Side-chain substitutions in a minibinder against a Bacillus adenosylcobinamide kinase

A phenylalanine in a loop near the target's amino terminus, flanked by threonine and asparagine, is the landmark of the site examined here. The target is the bifunctional adenosylcobinamide kinase/adenosylcobinamide-phosphate guanylyltransferase of Bacillus, and the binder is a helical protein of 93 residues. All structures and binding outcomes described here are computed predictions, and none comes from an assay.

Target sequence: MQFITGGTFNGKSRWVKENIDREREWLKLFHSETMPHPAGYEGLVVMEGLEYLVLSELRKGRNGDDVRMDFLSLFLKWKSWEDVSANEIIWIGSDISKGIVPIEAETRLWRDVTGWVYQDLVRESKEVYEIWFGLPTLLKG

Starting binder sequence: SSEEEREKEELRRRIEEIKKLLKEFEKALEKLGSKASKLLRIMFSSLKDRVKAIEEALNEDPFKRFMVLQGMADFYENLSVAMKKLRREARRQ

Co-folded model of the target and the binder:
């Protein structure tokens, strides 16, 4: 799997679009209420807005540790999907750990759980890029 | 709500301050002229796009206060890096 991260509004999605010259399925997770299952997809899949999918799960009143474990399970399912055929998945997520700690408990939980989910995704990913000034830096791979 | 509108107005003022900083950077970049590196020009273009994206996020419905604040924090960090590079290039003259 590939993971593309970096600060908010750092050109992550633009960089991915400019570096893909083949057909792909592009899933925008900004308003998604369900975790996307691998069944029915093949080829190249791009997941944009991973941090918003985390928020959606937390807004269901779920415990942060349980949400983290479900995202790890999701990542392992997509990793297995990648191994079965010529499939590829790219995750795009903004680093939302910048600035001061939020006052609002929900926003603080979102920031913290997203960080945990990203740590697990980095561990399970073959390549990790940080986009900085719209430019890629290879962090893993 | 009236509280949300006050927050938006405060953030608009902070965005105008950010735009002033971007203009100061642009003026300094113009003084370097052709001596400015390609990387420094890419950094400026990225900062300019960032300010536009922050403004768009402020105007989204529903208002996403946290994302605007994240974008501003990232802007200030990246501006600091870009200004250091600009000062180094200016000293090479």
């Amino acid at each position: 799997m590939q993971f593309i991260t970096g600060g908010t509004f750092n050109g992550k999605s633009r960089w991915v679009k400019e570096n893909i010259d083949r057909e792909r399925e592009w899933l925008k997770l900004f308003h998604s209420e369900t975790m996307p299952h691998p069944a029915g997809y093949e080829g190249l899949v791009v997941m944009e807005g991973l941090e918003y999918l985390v928020l959606s799960e937390l807004r269901k009143g779920r415990n942060g540790d349980d949400v983290r474990m479900d995202f790890l399970s999701l990542f392992l399912k997509w990793k297995s999907w990648e191994d079965v055929s010529a499939n590829e998945i790219i995750w795009i997520g903004s680093d939302i750990s910048k600035g001061i700690v939020p006052i609002e408990a929900e926003t603080r939980l979102w920031r913290d759980v997203t960080g945990w989910v990203y740590q697990d995704l980095v561990r399970e990913s073959k390549e990790v890029y940080e986009i900085w000034f719209g430019l890629p830096t290879l962090l893993k791979g | 709500s009236s509280e949300e509108e006050r927050e938006k107005e405060e953030l608009r003022r902070r965005i105008e301050e950010i735009k002033k900083l971007l203009k100061e950077f642009e003026k300094a970049l113009e003084k370097l002229g052709s001596k400015a590196s390609k990387l420094l020009r890419i950094m400026f273009s990225s900062l300019k796009d960032r300010v536009k994206a922050i403004e768009e996020a402020l105007n989204e419905d529903p208002f996403k206060r946290f994302m605007v604040l994240q974008g501003m924090a990232d802007f200030y960090e990246n501006l600091s890096v870009a200004m250091k590079k600009l000062r180094r290039e200016a000293r090479r003259q």

The binder's second helix lies along target Phe9, Arg14 and Phe133, while its third runs from Trp110 past Ile96 and Lys98 to Trp132. Each mutant is made from, and compared with, the incumbent, meaning the best design so far. All substitutions are in the binder.

(1) When D49N, A57I and D74M are introduced into the starting design, predicted binding declines sharply. In the incumbent's second helix, Asp49 forms a salt bridge with target Arg14 and Ala57 rests on Phe9. In the third, Asp74 pairs with target Lys98 and hydrogen-bonds to the Thr8 backbone. The mutant has no reliable pose. Lost charges or crowding at Phe9 could be responsible, and the design is unchanged.

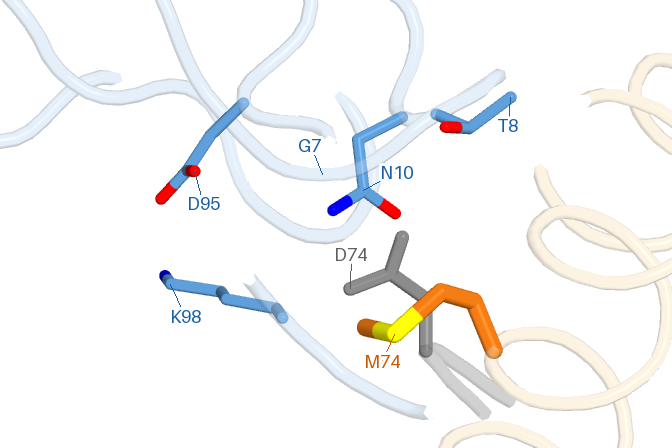
D74M is shown near target Gly7, Thr8 and Lys98, with the old side chain gray, the new one orange and target residues blue. Dashes in these pictures mark polar contacts in a single prediction; the text goes by what most predictions agree on, which may be fewer bonds.

(2) For the mutant carrying L47V and Q70S, the predicted verdict is a severely impaired binder. Binder Leu47 ordinarily touches target Phe133, and Gln70, in the third helix, lies against Ile96 and hydrogen-bonds to the Lys98 backbone. The shorter replacements may fall short of these partners, although no dependable pose emerges to confirm it.

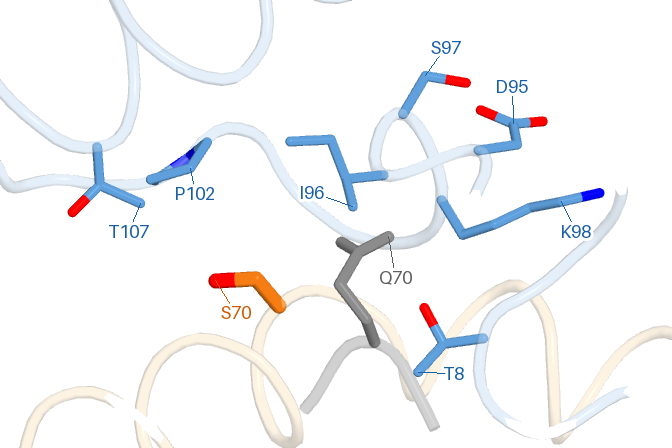
Q70S is shown near target Ile96, Ser97 and Lys98, with the mutant laid onto the earlier design's pose.

(3) The mutant with M43I and A53E is expected to lose much of its affinity. In the incumbent's second helix, Met43 covers target Trp132 and Phe133, and Ala53 meets Phe9. Branched isoleucine and long, charged glutamate could each disturb this aromatic packing, but the mutant's placement is too uncertain to say.

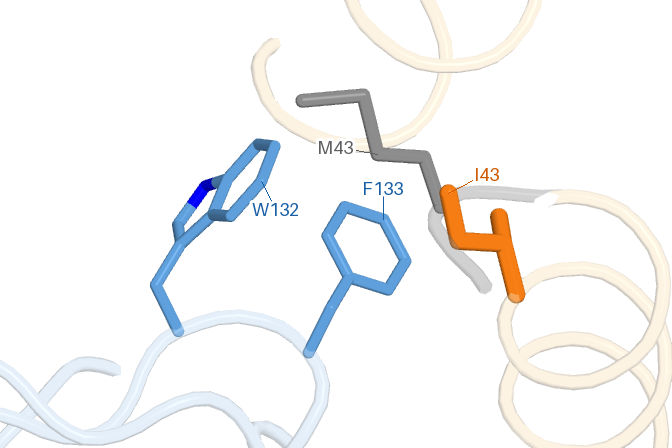
M43I is shown beside target Trp132 and Phe133.

(4) Mutant F63Y behaves in the model much like the incumbent. Binder Phe63, in the loop before the third helix, has no consistent target contact, and tyrosine only grazes target Arg59. Binder Gln70 gains a hydrogen bond to the target's Ser97 backbone. The added hydroxyl seems to matter little in this setting and is not retained.

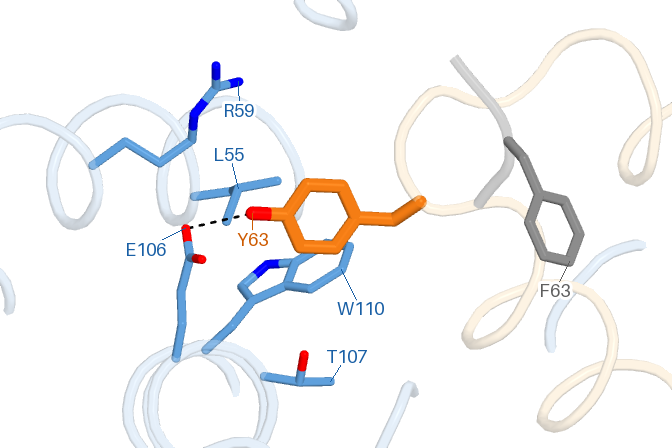
F63Y is shown near target Leu55, Arg59 and Trp110, with the old binder laid onto the new pose.

(5) When L47F and V81Q enter together, computed binding falls steeply. Binder Leu47 and Val81, on neighbouring helices, normally meet target Phe133 and Trp132 respectively. The mutant cannot be placed with confidence. A bulky ring may crowd this patch, or a polar amide may serve it poorly, and the starting design remains the incumbent.

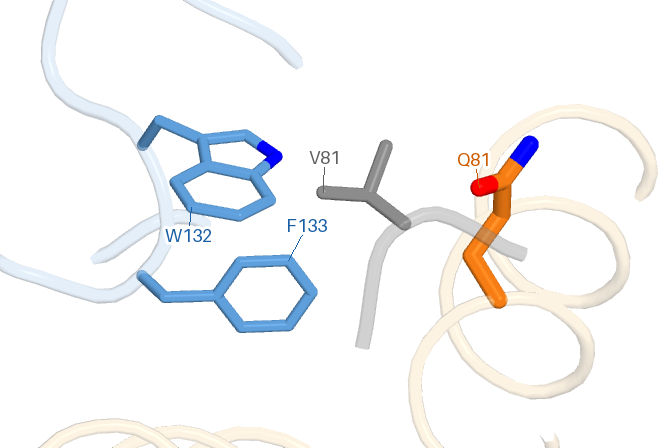
V81Q is shown beside target Trp132 and Phe133.

(6) For A82V, the computed verdict is an impaired binder. Valine touches target Phe133 from the third helix just as alanine does, but binder Met67, further back along that helix, loses target Trp110. The extra bulk may nudge the helix out of position, and alanine stays.

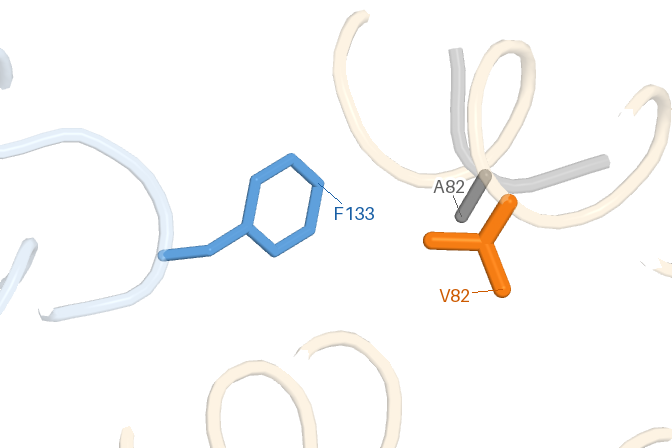
A82V is shown beside target Phe133.

(7) The mutant with E16K and Q70F is predicted to gain affinity. Binder position 16, in the first helix, has no stable target contact with either residue. Phe70 gives up glutamine's contacts with target Lys98, keeps Ile96 and reaches Trp110. Binder Met67 gains target Phe9 and Phe30, while Phe66 releases Ile96, Pro102 and Thr107. An aromatic ring plausibly suits this hydrophobic surface, though the substitutions are not separated here. Both pass into the new incumbent.

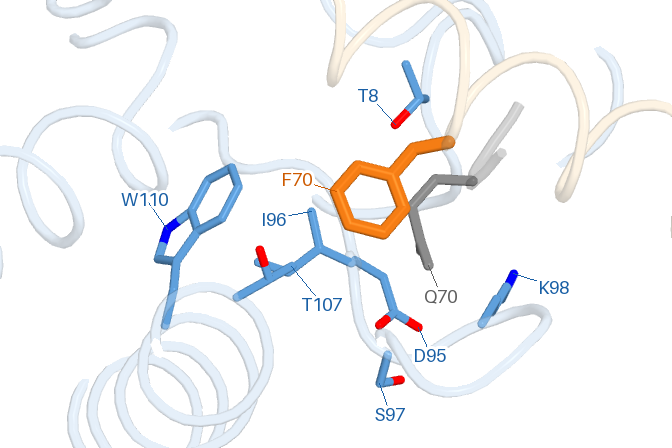
Q70F is shown among target Ile96, Lys98, Thr107 and Trp110.

(8) The mutant combining L39I, L47I and A53S behaves in the model as a badly compromised binder. Along the second helix, position 39 still skims target Leu135 and position 47 still meets Phe133, but Ser53 loses alanine's contact with Phe9. Binder Ala57 and Met67 also leave Phe9, and Arg50 loses its hydrogen bond to Asn10. Binder Phe63 gains target Tyr52, Leu55 and Arg59, apparently too little to offset the loosening around Phe9.

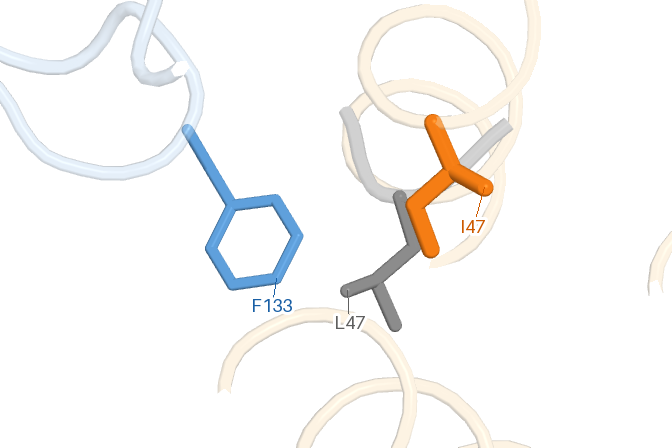
L47I is shown beside target Phe133.

(9) When M43F and A82S are introduced, predicted binding weakens greatly. Binder Met43 and Ala82 both contact target Phe133 in the incumbent, with Met43 also reaching Trp132. No trustworthy pose is found for the mutant. A rigid ring or a polar hydroxyl may fit badly in this close, nonpolar packing.

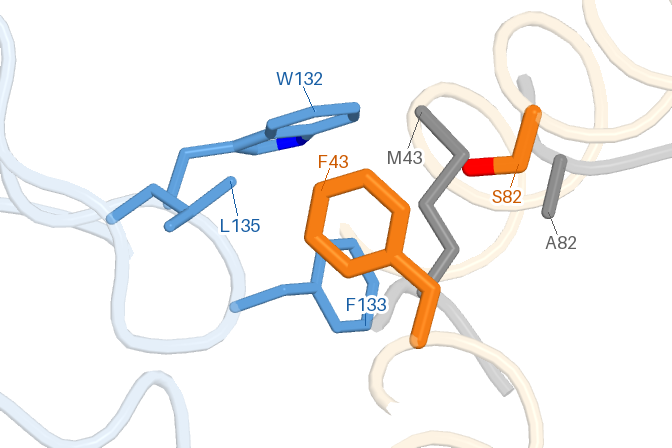
M43F and A82S are shown near target Trp132, Phe133 and Leu135.

(10) For G71I with N78Y, the predicted verdict is a heavily impaired binder. In the incumbent's third helix, Gly71 brushes target Thr8 and Phe9, while Asn78 hydrogen-bonds to Asn10 and lies against Phe133. Both substitutions add considerable volume where space is probably scarce, and the mutant finds no convincing pose.

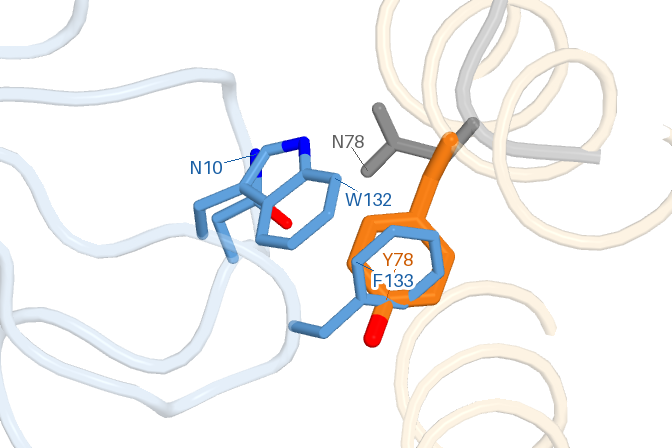
N78Y is shown near target Asn10, Trp132 and Phe133, with the mutant laid onto the earlier design's pose.

(11) The F70I mutant is expected to lose affinity. Isoleucine keeps target Ile96 and picks up Thr8 but no longer reaches Trp110. Binder Phe66 regains Ile96 and Thr107, yet Met67 loses Phe30, and Arg50 and Asn78 lose their hydrogen bonds to Asn10. This lone substitution suggests that the ring's size and shape matter beyond simple hydrophobicity, and Phe70 is kept.

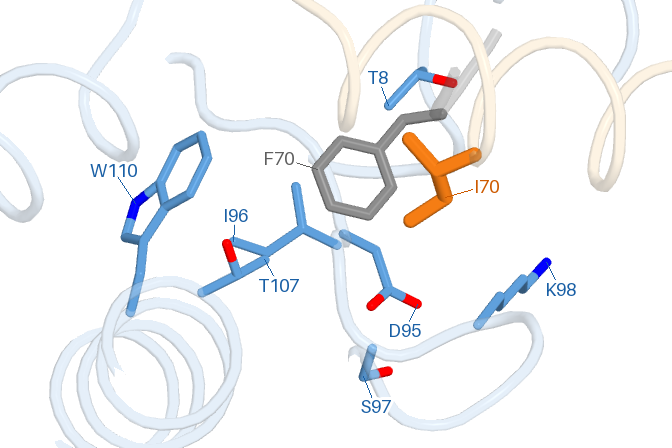
F70I is shown among target Thr8, Ile96 and Trp110.

(12) The mutant with A53K and D74E behaves computationally as a far poorer binder. Binder Ala53 normally touches target Phe9, and Asp74 sits against Gly7 while hydrogen-bonding to the Thr8 backbone. The mutant's pose is unresolved. Lysine might be repelled by nearby target Arg14, or glutamate might be too long for the backbone bond.

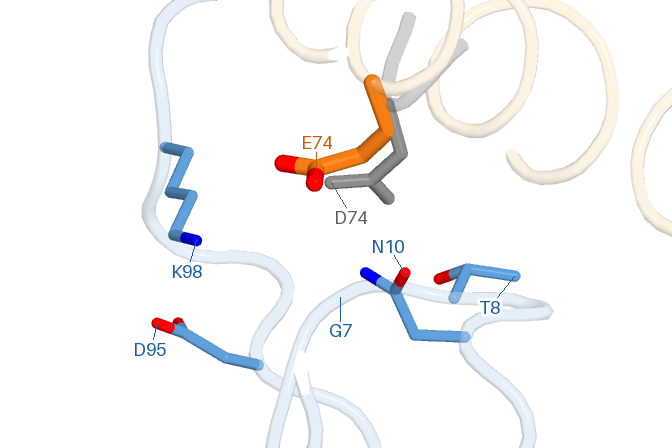
D74E is shown near target Gly7, Thr8 and Asn10.

(13) When A73L is introduced, modelled binding holds roughly steady. Binder Ala73, in the third helix, makes only glancing contact with target Lys98 and Gly99. Leucine extends to Ile100, and binder Phe66 gains target Tyr52. The position evidently has room, but the contacts do not explain why extra packing brings no benefit. Alanine remains.

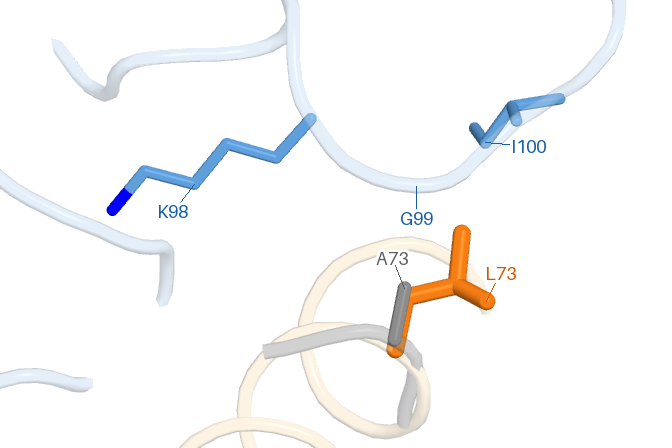
A73L is shown beside target Lys98, Gly99 and Ile100.

(14) For S46Y, the computed verdict is a greatly impaired binder. Binder Ser46, in the second helix, lies against target Phe133. Tyrosine keeps that contact, spreads onto Asn10, Gly11 and Gly134, and hydrogen-bonds to the backbone of Asn10 and Gly11. These additions do not account for the decline, which may reflect the cost of wedging a ring between two target loops.

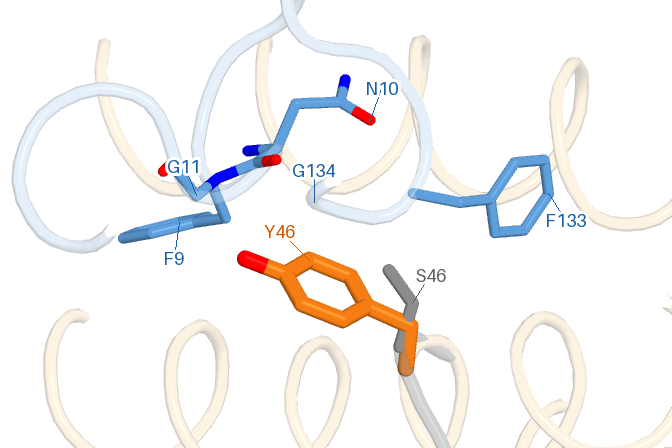
S46Y is shown among target Asn10, Gly11, Phe133 and Gly134.

(15) The mutant with R50Q, A53D and F63Y is predicted to gain affinity by a wide margin. In the second helix, Gln50 stays against target Phe9 but exchanges arginine's hydrogen bonds to Asn10 and the Phe9 backbone for one to the Thr8 backbone. Asp53 keeps Phe9 and adds a salt bridge with Arg14. Binder Tyr63, unlike the phenylalanine it replaces, settles on target Tyr52 and Arg59. Elsewhere, binder Phe70 gains Thr107 and Asn78 hydrogen-bonds to Trp132, which Met43 releases. Removing a positive charge and adding a negative one plausibly suits the surroundings of Arg14. F63Y alone was neutral in the starting design, but no single substitution can be credited, and all three join the incumbent.

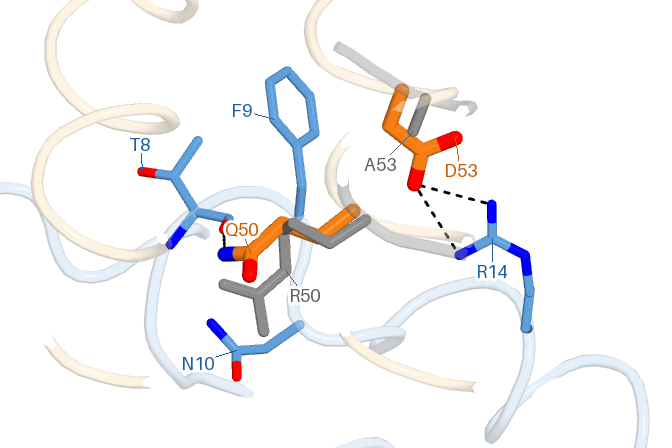
R50Q and A53D are shown near target Thr8, Phe9, Asn10 and Arg14.

(16) Mutant S46A behaves in the model as roughly the equal of this new incumbent. Alanine touches target Phe133 just as serine does, which suggests that the hydroxyl is dispensable as long as the side chain stays small. Serine is retained.

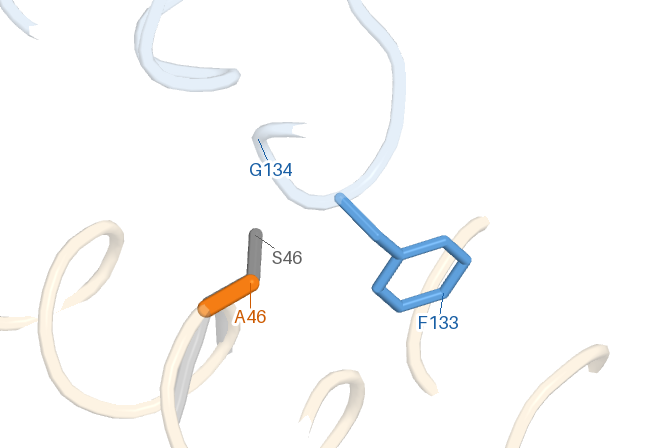
S46A is shown beside target Phe133 and Gly134.

(17) When S46T is introduced, predicted binding drops markedly. Threonine keeps serine's contact with target Phe133 and adds a hydrogen bond to its backbone, but binder Ile42 loses target Leu135. Taken with tyrosine and alanine, this suggests a gap so narrow that even an added methyl group displaces the helix.

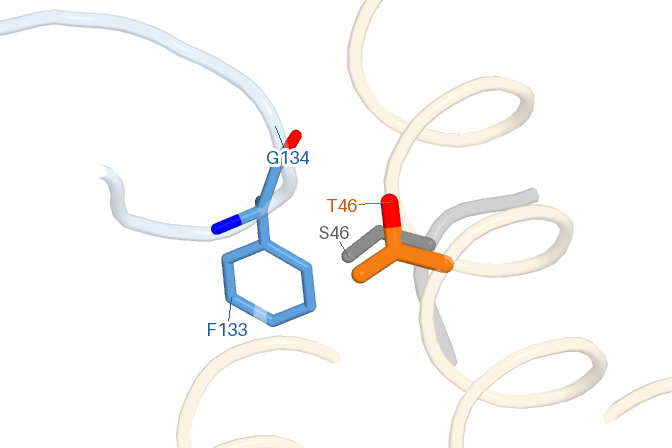
S46T is shown beside target Phe133 and Gly134.

(18) For F66L, the predicted verdict is an improved binder. Binder Phe66, early in the third helix, contacts target Leu55 and Trp110, whereas leucine keeps only Trp110. Binder Asp74 shifts its hydrogen bond from the target's Thr8 backbone to Asn10. The contacts offer no clear explanation, though a smaller residue may fit more easily one turn from Phe70. The substitution is carried forward.

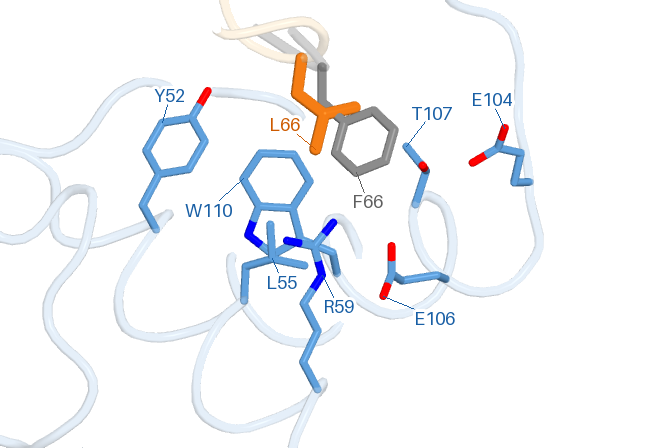
F66L is shown near target Tyr52, Leu55 and Trp110.

The best design overall carries E16K, R50Q, A53D, F63Y, F66L and Q70F. Its interface is modelled with confidence, and it is predicted to bind far better than the starting design.

Final binder sequence: SSEEEREKEELRRRIKEIKKLLKEFEKALEKLGSKASKLLRIMFSSLKDQVKDIEEALNEDPYKRLMVLFGMADFYENLSVAMKKLRREARRQ

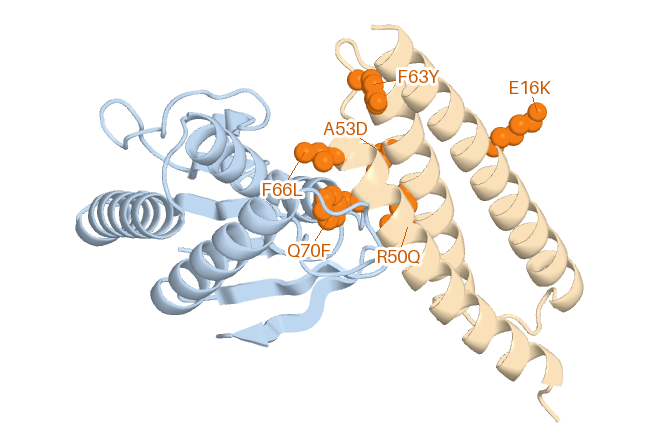
The final complex is shown with the target pale blue, the binder pale orange and the side chains that differ from the start as orange spheres.

Around target Phe9 and Arg14, the predictions favor a binder with glutamine at 50 and aspartates at 49 and 53, supported by Ile54, Ala57 and Met67 against the ring. In the final model it is Asp49 that pairs with Arg14, so the salt bridge from Asp53 is less certain. Binder Asp74 and Asn78 supply short polar groups for target Asn10.

At the hydrophobic surface around target Ile96 and Trp110, the predictions favor phenylalanine over isoleucine at binder position 70, with leucine beside it at 66 and Arg65 pairing with target Glu104. Around target Phe133, they favor serine or alanine at 46 and alanine at 82, within the nonpolar packing of Met43, Leu47 and Val81. Those last three are varied only in combinations, so their individual requirements remain uncertain. The clearest things to avoid are bulk or branching at 46 and 82, and, more tentatively, changes that loosen the contacts with Phe9.